Engineer: The target is a bacterial GrpB family protein, and the site is a patch of strands flanked by helices and loops.

The target sequence is: MAIAGKWFYGSIEHVGSTAVPGMVAKPVIDVMFGVKSLSESKPAIDILVGSGYKYWPYKTEVMHWFCKPSDTYRTHHLHLVPYESPLWQERIKFRQLLRSNNEIATEYATLKRELASAYKEDREAYTEKKWPFIQQAMQSKQC

The starting 65-residue minibinder is: DRYLRAAADSMRRIVRELREDGISDRDALEIGRIFTQFFVNAIDDDRERRRARDVLIRTIRELAQ

Structure prediction before any mutation:
């Protein structure tokens, strides 16, 4: 059930590779916070920055994205995403696909290892090169 | 008041789900702490904000036990 505040709306979801048992992943925890809209959530940027998170203007038409550096532990990535928007639904659906389909999860893990090697110093290319696989995997899902 | 209870329930859910997904207690509880900042600062009224903070901090303490 959705909860609401000035900019918060909906739910909080663990997403990304750490939300899939056995998936090889960078030790970075991706959590998605629902918001009413990107424009209404702009004040949250200053709050999260003040809490030690770094804001990166990445795909700013669909989300606000943050990471938290840690000297001794995995970084957290926080994603402010409009609740039930296309991006929200896509991330939830892909999480469920990887949790329920071992063959697709294994293919994704192999792709990530190859991309990490090929784009070791190009984080943006690494991230962008995953999208064709994600899109194809979700389109090929039959039932 | 119902909103605060629902927020605390949402925090309990996400922290428990992170633990079930294999995330360490420290990293899971960090999400609870940042959710507290995210939620309480979305409240305009000072009295309501302080109350919300107290409820959510207590929830974090309960989850940490």
């Amino acid at each position: 059930m959705a909860i609401a505040g000035k900019w918060f709306y909906g739910s909080i979801e663990h997403v990304g590779s750490t939300a899939v048992p056995g998936m090889v992943a960078k030790p970075v925890i991706d959590v998605m916070f629902g918001v009413k809209s990107l424009s209404e959530s702009k004040p949250a940027i200053d709050i999260l920055v003040g809490s030690g998170y770094k804001y990166w203007p990445y795909k700013t038409e669909v989300m606000h994205w943050f990471c938290k550096p840690s000297d001794t532990y995995r970084t957290h990535h926080l994603h402010l995403v409009p609740y039930e928007s296309p991006l929200w639904q896509e991330r939830i659906k892909f999480r469920q696909l990887l949790r329920s389909n071992n063959e697709i999860a294994t293919e994704y893990a192999t792709l990530k290892r190859e991309l990490a090697s090929a784009y070791k110093e190009d984080r943006e290319a690494y991230t962008e090169k995953k999208w064709p696989f994600i899109q194809q995997a979700m389109q090929s899902k039959q039932c | 008041d119902r909103y605060l209870r629902a927020a605390a329930d949402s925090m309990r859910r996400i922290v428990r789900e992170l633990r079930e997904d294999g995330i360490s207690d420290r990293d899971a509880l960090e999400i609870g702490r940042i959710f507290t900042q995210f939620f309480v600062n979305a409240i305009d009224d000072d009295r309501e904000r302080r109350r919300a903070r107290d409820v959510l901090i207590r929830t974090i303490r309960e989850l940490a036990q």

Analyst: The binder's first helix lies against target I12 to H14, and its second runs from target H76 across to W7. All structures and outcomes here are predictions, untested by experiment. Each mutant is compared with its parent, the best design so far.

Engineer: Binder F35, in helix 2, touches target F8, I12 and F33. How would F35D fare against the parent?

Analyst: Likely far worse. No reliable bound arrangement emerges, probably because burying a charge among nonpolar side chains is costly.

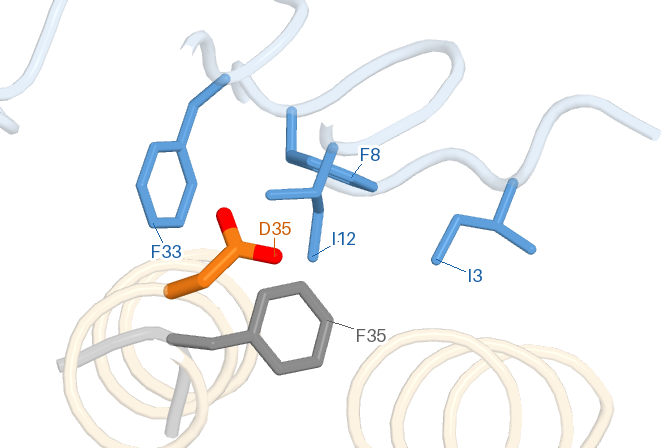
F35D overlaid on the parent's pose near target F8, I12 and F33, with the old side chain gray, the new orange and target residues blue. Dashes in these pictures mark polar contacts in a single prediction; a bond that most other predictions lack is treated as absent in the text.

Engineer: L18, in helix 1, rests against target H14. What does L18H do to the strength of the complex?

Analyst: It is predicted to weaken it greatly, leaving the binder's placement uncertain. A polar ring may fit badly where leucine sits.

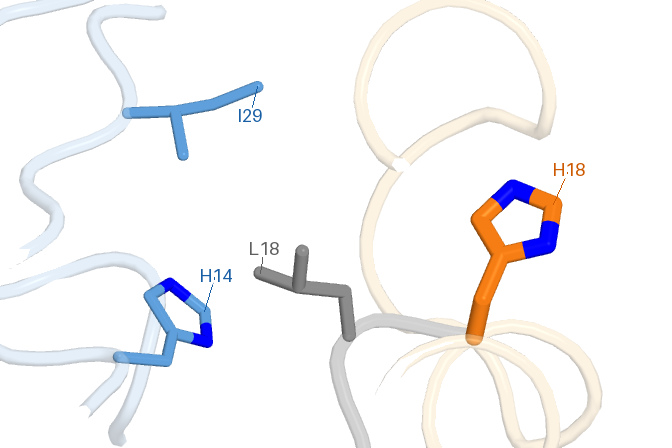
L18H overlaid on the parent's pose near target H14 and I29.

Engineer: Back at F35, against target F8, I12 and F33, does F35V leave binding increased, decreased or unchanged?

Analyst: About unchanged, as modelled, so the parent stays. Valine retains target I12 and F33 but loses F8. The binder shifts, and its E17 gains bonds to target H14 and R99. A smaller nonpolar residue seems acceptable.

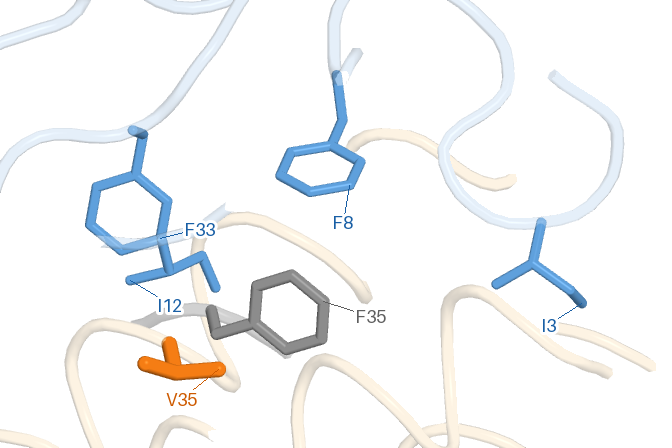
F35V beside target F8, I12 and F33.

Engineer: D27, in helix 2, touches target I29 and H76, and its backbone hydrogen-bonds to H76. Keep or toss D27E?

Analyst: Toss; predicted binding worsens. Glutamate retains only target I29, and binder E30 loses target Y53 and H76. The extra length may unsettle this end of the helix.

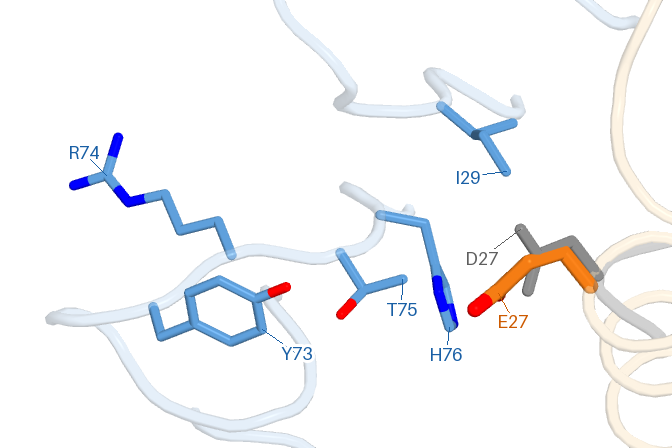
D27E beside target I29 and H76.

Engineer: Binder loop residue I43 has no stable target contact. How would binding shift with I43L?

Analyst: It is expected to stay about level. Leucine makes no lasting contact either, which may explain the tolerance. The parent stays.

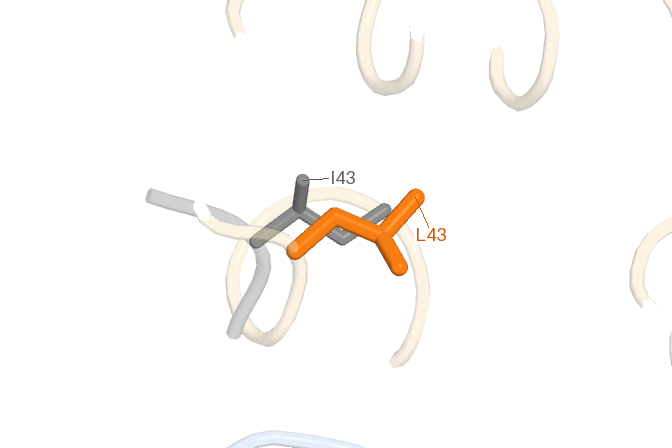
I43L, with no target residue near enough to draw.

Engineer: N41, in helix 2, touches target W7 and I47. Does N41A strengthen or weaken the complex?

Analyst: Neither, in the prediction, so N41 stays. Alanine reaches both residues, suggesting that the amide is dispensable.

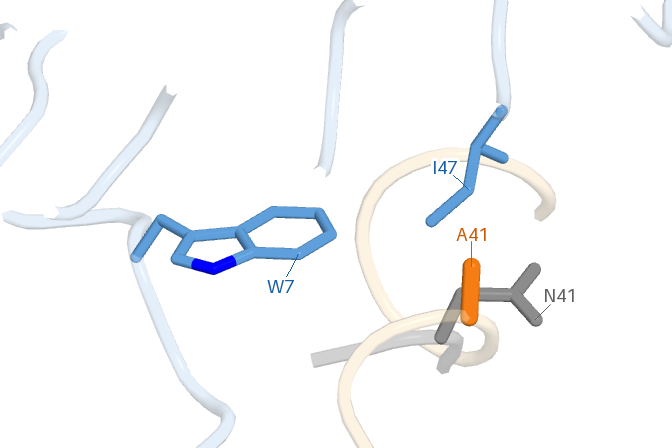
N41A beside target W7 and I47.

Engineer: F38, in helix 2, nestles among target W7, F8, F33, A44 and L80, its backbone hydrogen-bonding to W7. How would F38S compare with the parent?

Analyst: Likely worse. Serine touches only target W7 and loses the hydrogen bond. It probably leaves a hydrophobic pocket unfilled.

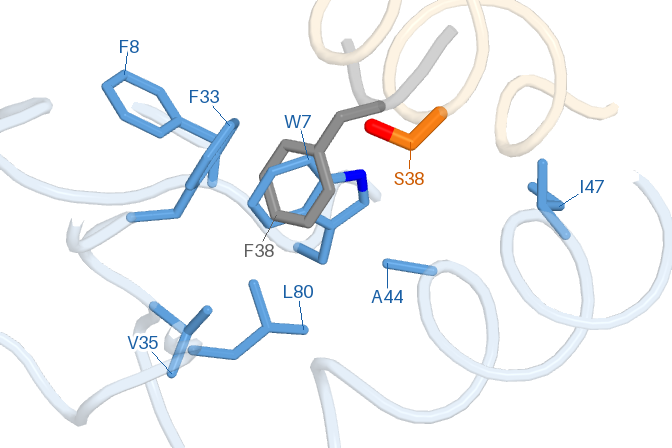
F38S among target W7, F8, F33, A44 and L80.

Engineer: E30, in helix 2, hydrogen-bonds to target Y53, forms a salt bridge with K68 and touches H76. What does E30Q do to the complex?

Analyst: It weakens it, as computed. Of those contacts, only target H76 remains. Glutamine is similar in size, so the negative charge probably matters.

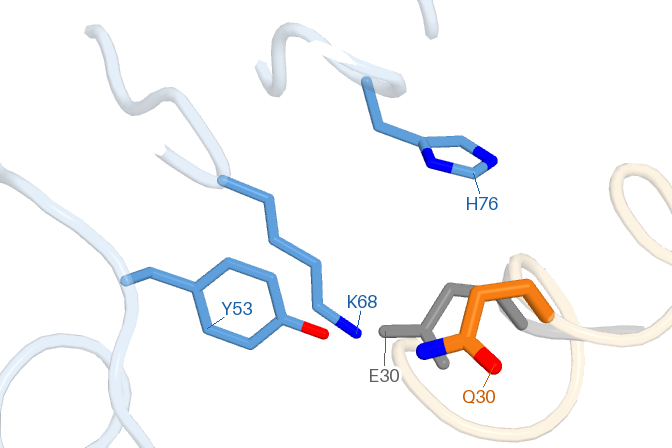
E30Q beside target Y53, K68 and H76.

Engineer: I23, in the loop between those helices, touches target H14 and I29. How would you classify binding with I23M?

Analyst: Decreased, by prediction. Methionine trades target H14 for H76, while binder D27 and E30 lose their hydrogen bonds. The longer chain may disturb those neighbours.

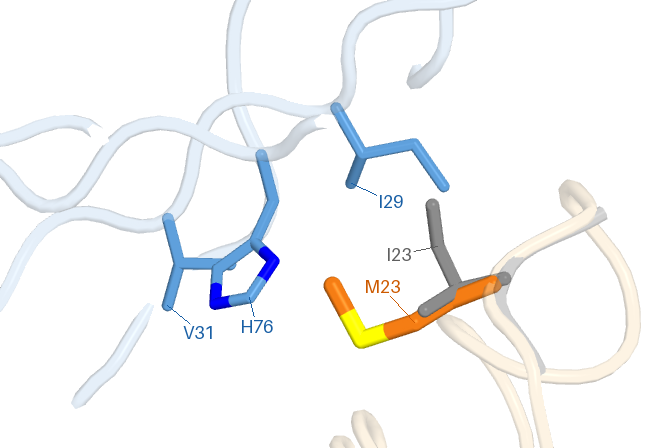
I23M near target I29 and H76, with the parent overlaid on the new pose.

Engineer: R26, in helix 2, has no persistent target partner. Keep or toss R26Q?

Analyst: Either; modelled binding is essentially unaffected, and the parent stays. Glutamine also finds no partner, so the position probably contributes little.

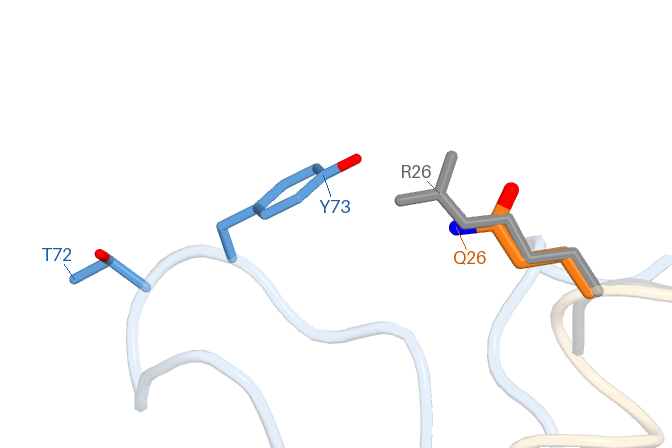
R26Q near target T72 and Y73.

Engineer: D21, in helix 1, touches and hydrogen-bonds to target H14 and forms a salt bridge with R99. How would binding shift with D21Y?

Analyst: It is expected to strengthen, and this mutant becomes the parent. Tyrosine lies against target H14, A19, V20, P21 and R99, hydrogen-bonding to R99, while binder R13 gains a salt bridge to target E13. The broader contact probably outweighs the losses, which include the hydrogen bonds of binder D27 and E30.

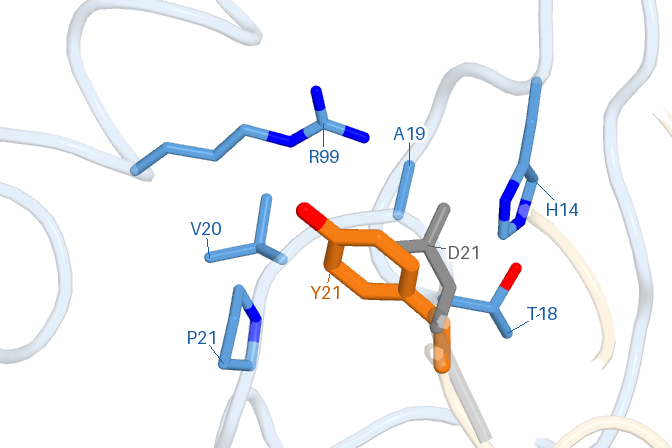
D21Y among target H14, A19, V20, P21 and R99.

Engineer: In this parent, F35 still touches target F8, I12 and F33. Does F35Y strengthen or weaken the complex?

Analyst: It weakens it sharply in the prediction. All three contacts persist, so they don't explain the drop, though binder F38 loses target V35 and its hydrogen bond to W7. Given the aspartate and valine results, I suspect the patch tolerates the polar hydroxyl poorly.

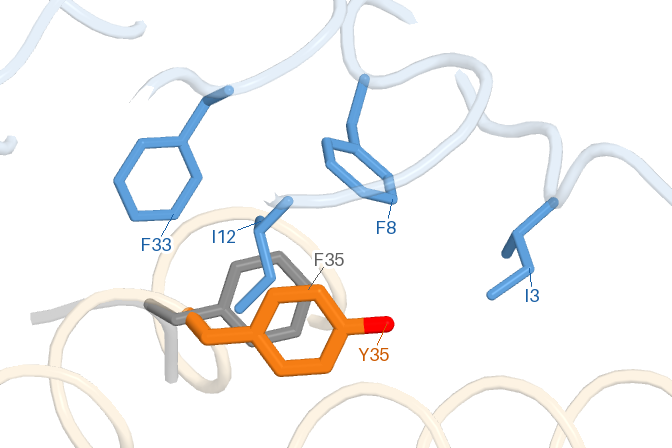
F35Y beside target F8, I12 and F33.

Engineer: I34, in helix 2, now touches target L48 and Y53. How would a binder carrying I34L fare?

Analyst: Likely worse than the parent. Leucine adds target F33 and L78, but binder Y21 loses target H14 and binder F35 loses target F8. The different branching may nudge the binder out of place.

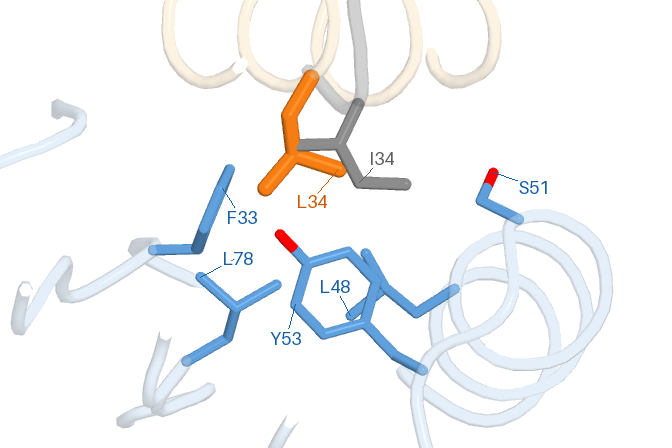
I34L among target F33, L48, Y53 and L78.

Engineer: Binder D27 still lies against target I29 and H76. What does D27H do to binding strength?

Analyst: It is predicted to lower it. Histidine keeps both and adds target T75, but contacts along binder helix 1 rearrange, with R13 losing its hydrogen bond to the target I12 backbone. As with glutamate, a larger residue may fit less well.

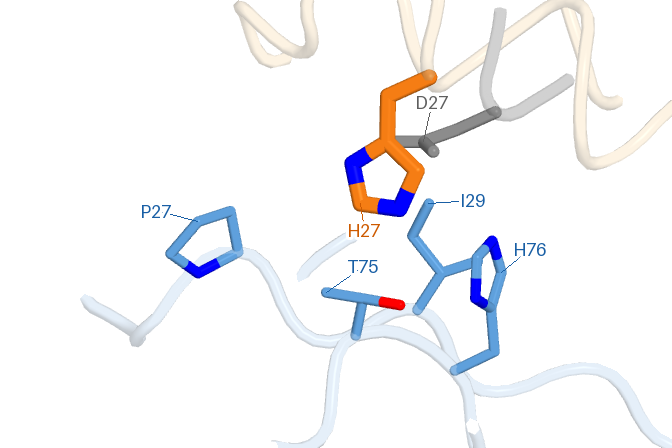
D27H beside target I29, T75 and H76.

Engineer: A42, at the end of helix 2, touches target K6 and W7. With A42N, is binding increased, decreased or unchanged?

Analyst: Greatly increased, as modelled, making this the parent. Asparagine touches target G5, W7 and F8 and hydrogen-bonds to the backbone of K6, W7 and F8, with another bond between its own backbone and K6's. Binder D27 and E30 regain their hydrogen bonds too. The amide, both donor and acceptor, probably secures the target loop as a methyl cannot.

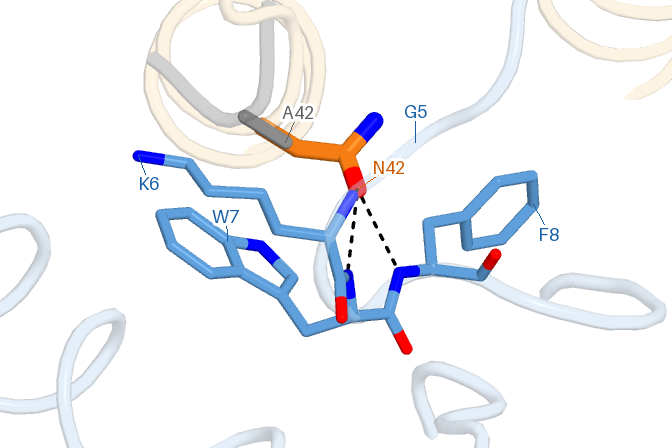
A42N beside target G5, K6, W7 and F8.

Engineer: I14, in helix 1, sits against target I12 and H14. Keep or toss I14E?

Analyst: Toss; computed binding is far worse, with no dependable placement. Pressing a carboxylate against this strand probably strips its water without compensation.

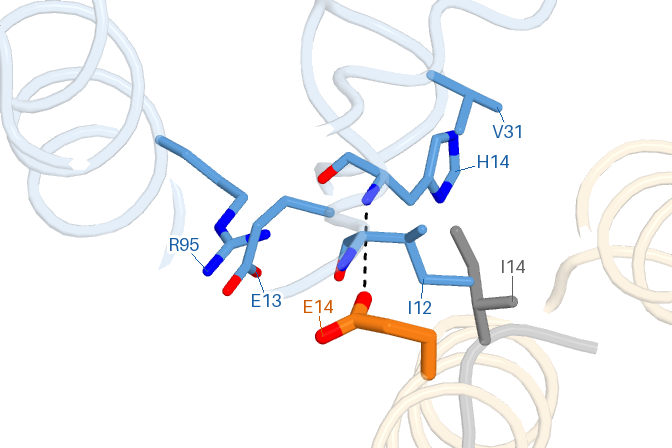
I14E near target I12, E13 and H14.

Engineer: Binder L18 now touches target H14 and I29. How would binding shift with L18Y?

Analyst: It is expected to weaken greatly, and no convincing complex emerges. Together with histidine, this suggests that bulky polar rings don't fit here.

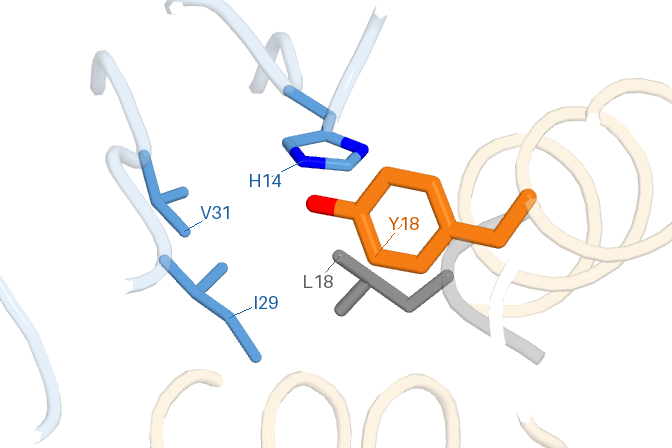
L18Y near target H14, I29 and V31.

Engineer: Which design comes out best overall?

Analyst: The one carrying D21Y and A42N, predicted to bind far better than the start, with a confidently modelled interface.

Its sequence is: DRYLRAAADSMRRIVRELREYGISDRDALEIGRIFTQFFVNNIDDDRERRRARDVLIRTIRELAQ

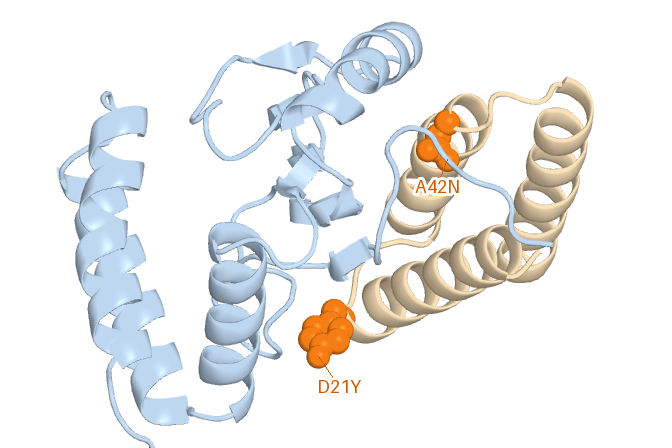
The whole final complex, target pale blue and binder pale orange, with binder Y21 and N42 as orange spheres.

Engineer: What does this target want from a binder?

Analyst: The predictions favor a nonpolar core with hydrogen bonds at its edges. Binder I14, L18 and I23 cover target I12, H14 and I29. Binder I31 and I34 meet target V31, L48 and L78, while the large ring of binder F38 fills the space by target W7, F8 and F33. Binder position 35 accepts phenylalanine or valine.

At the edges, they favor asparagine at 42 for the target loop's backbone, tyrosine at 21, a short aspartate at 27 by target H76, and a charged glutamate at 30 by target Y53 and K68. Binder positions 26, 41 and 43 tolerate the mutations tried.

They disfavor an acid at 14, polar groups at 35, polar rings at 18 and a small polar residue at 38. Even conservative replacements for the isoleucines at 23 and 34 lower predicted binding, so shape appears to matter alongside hydrophobicity.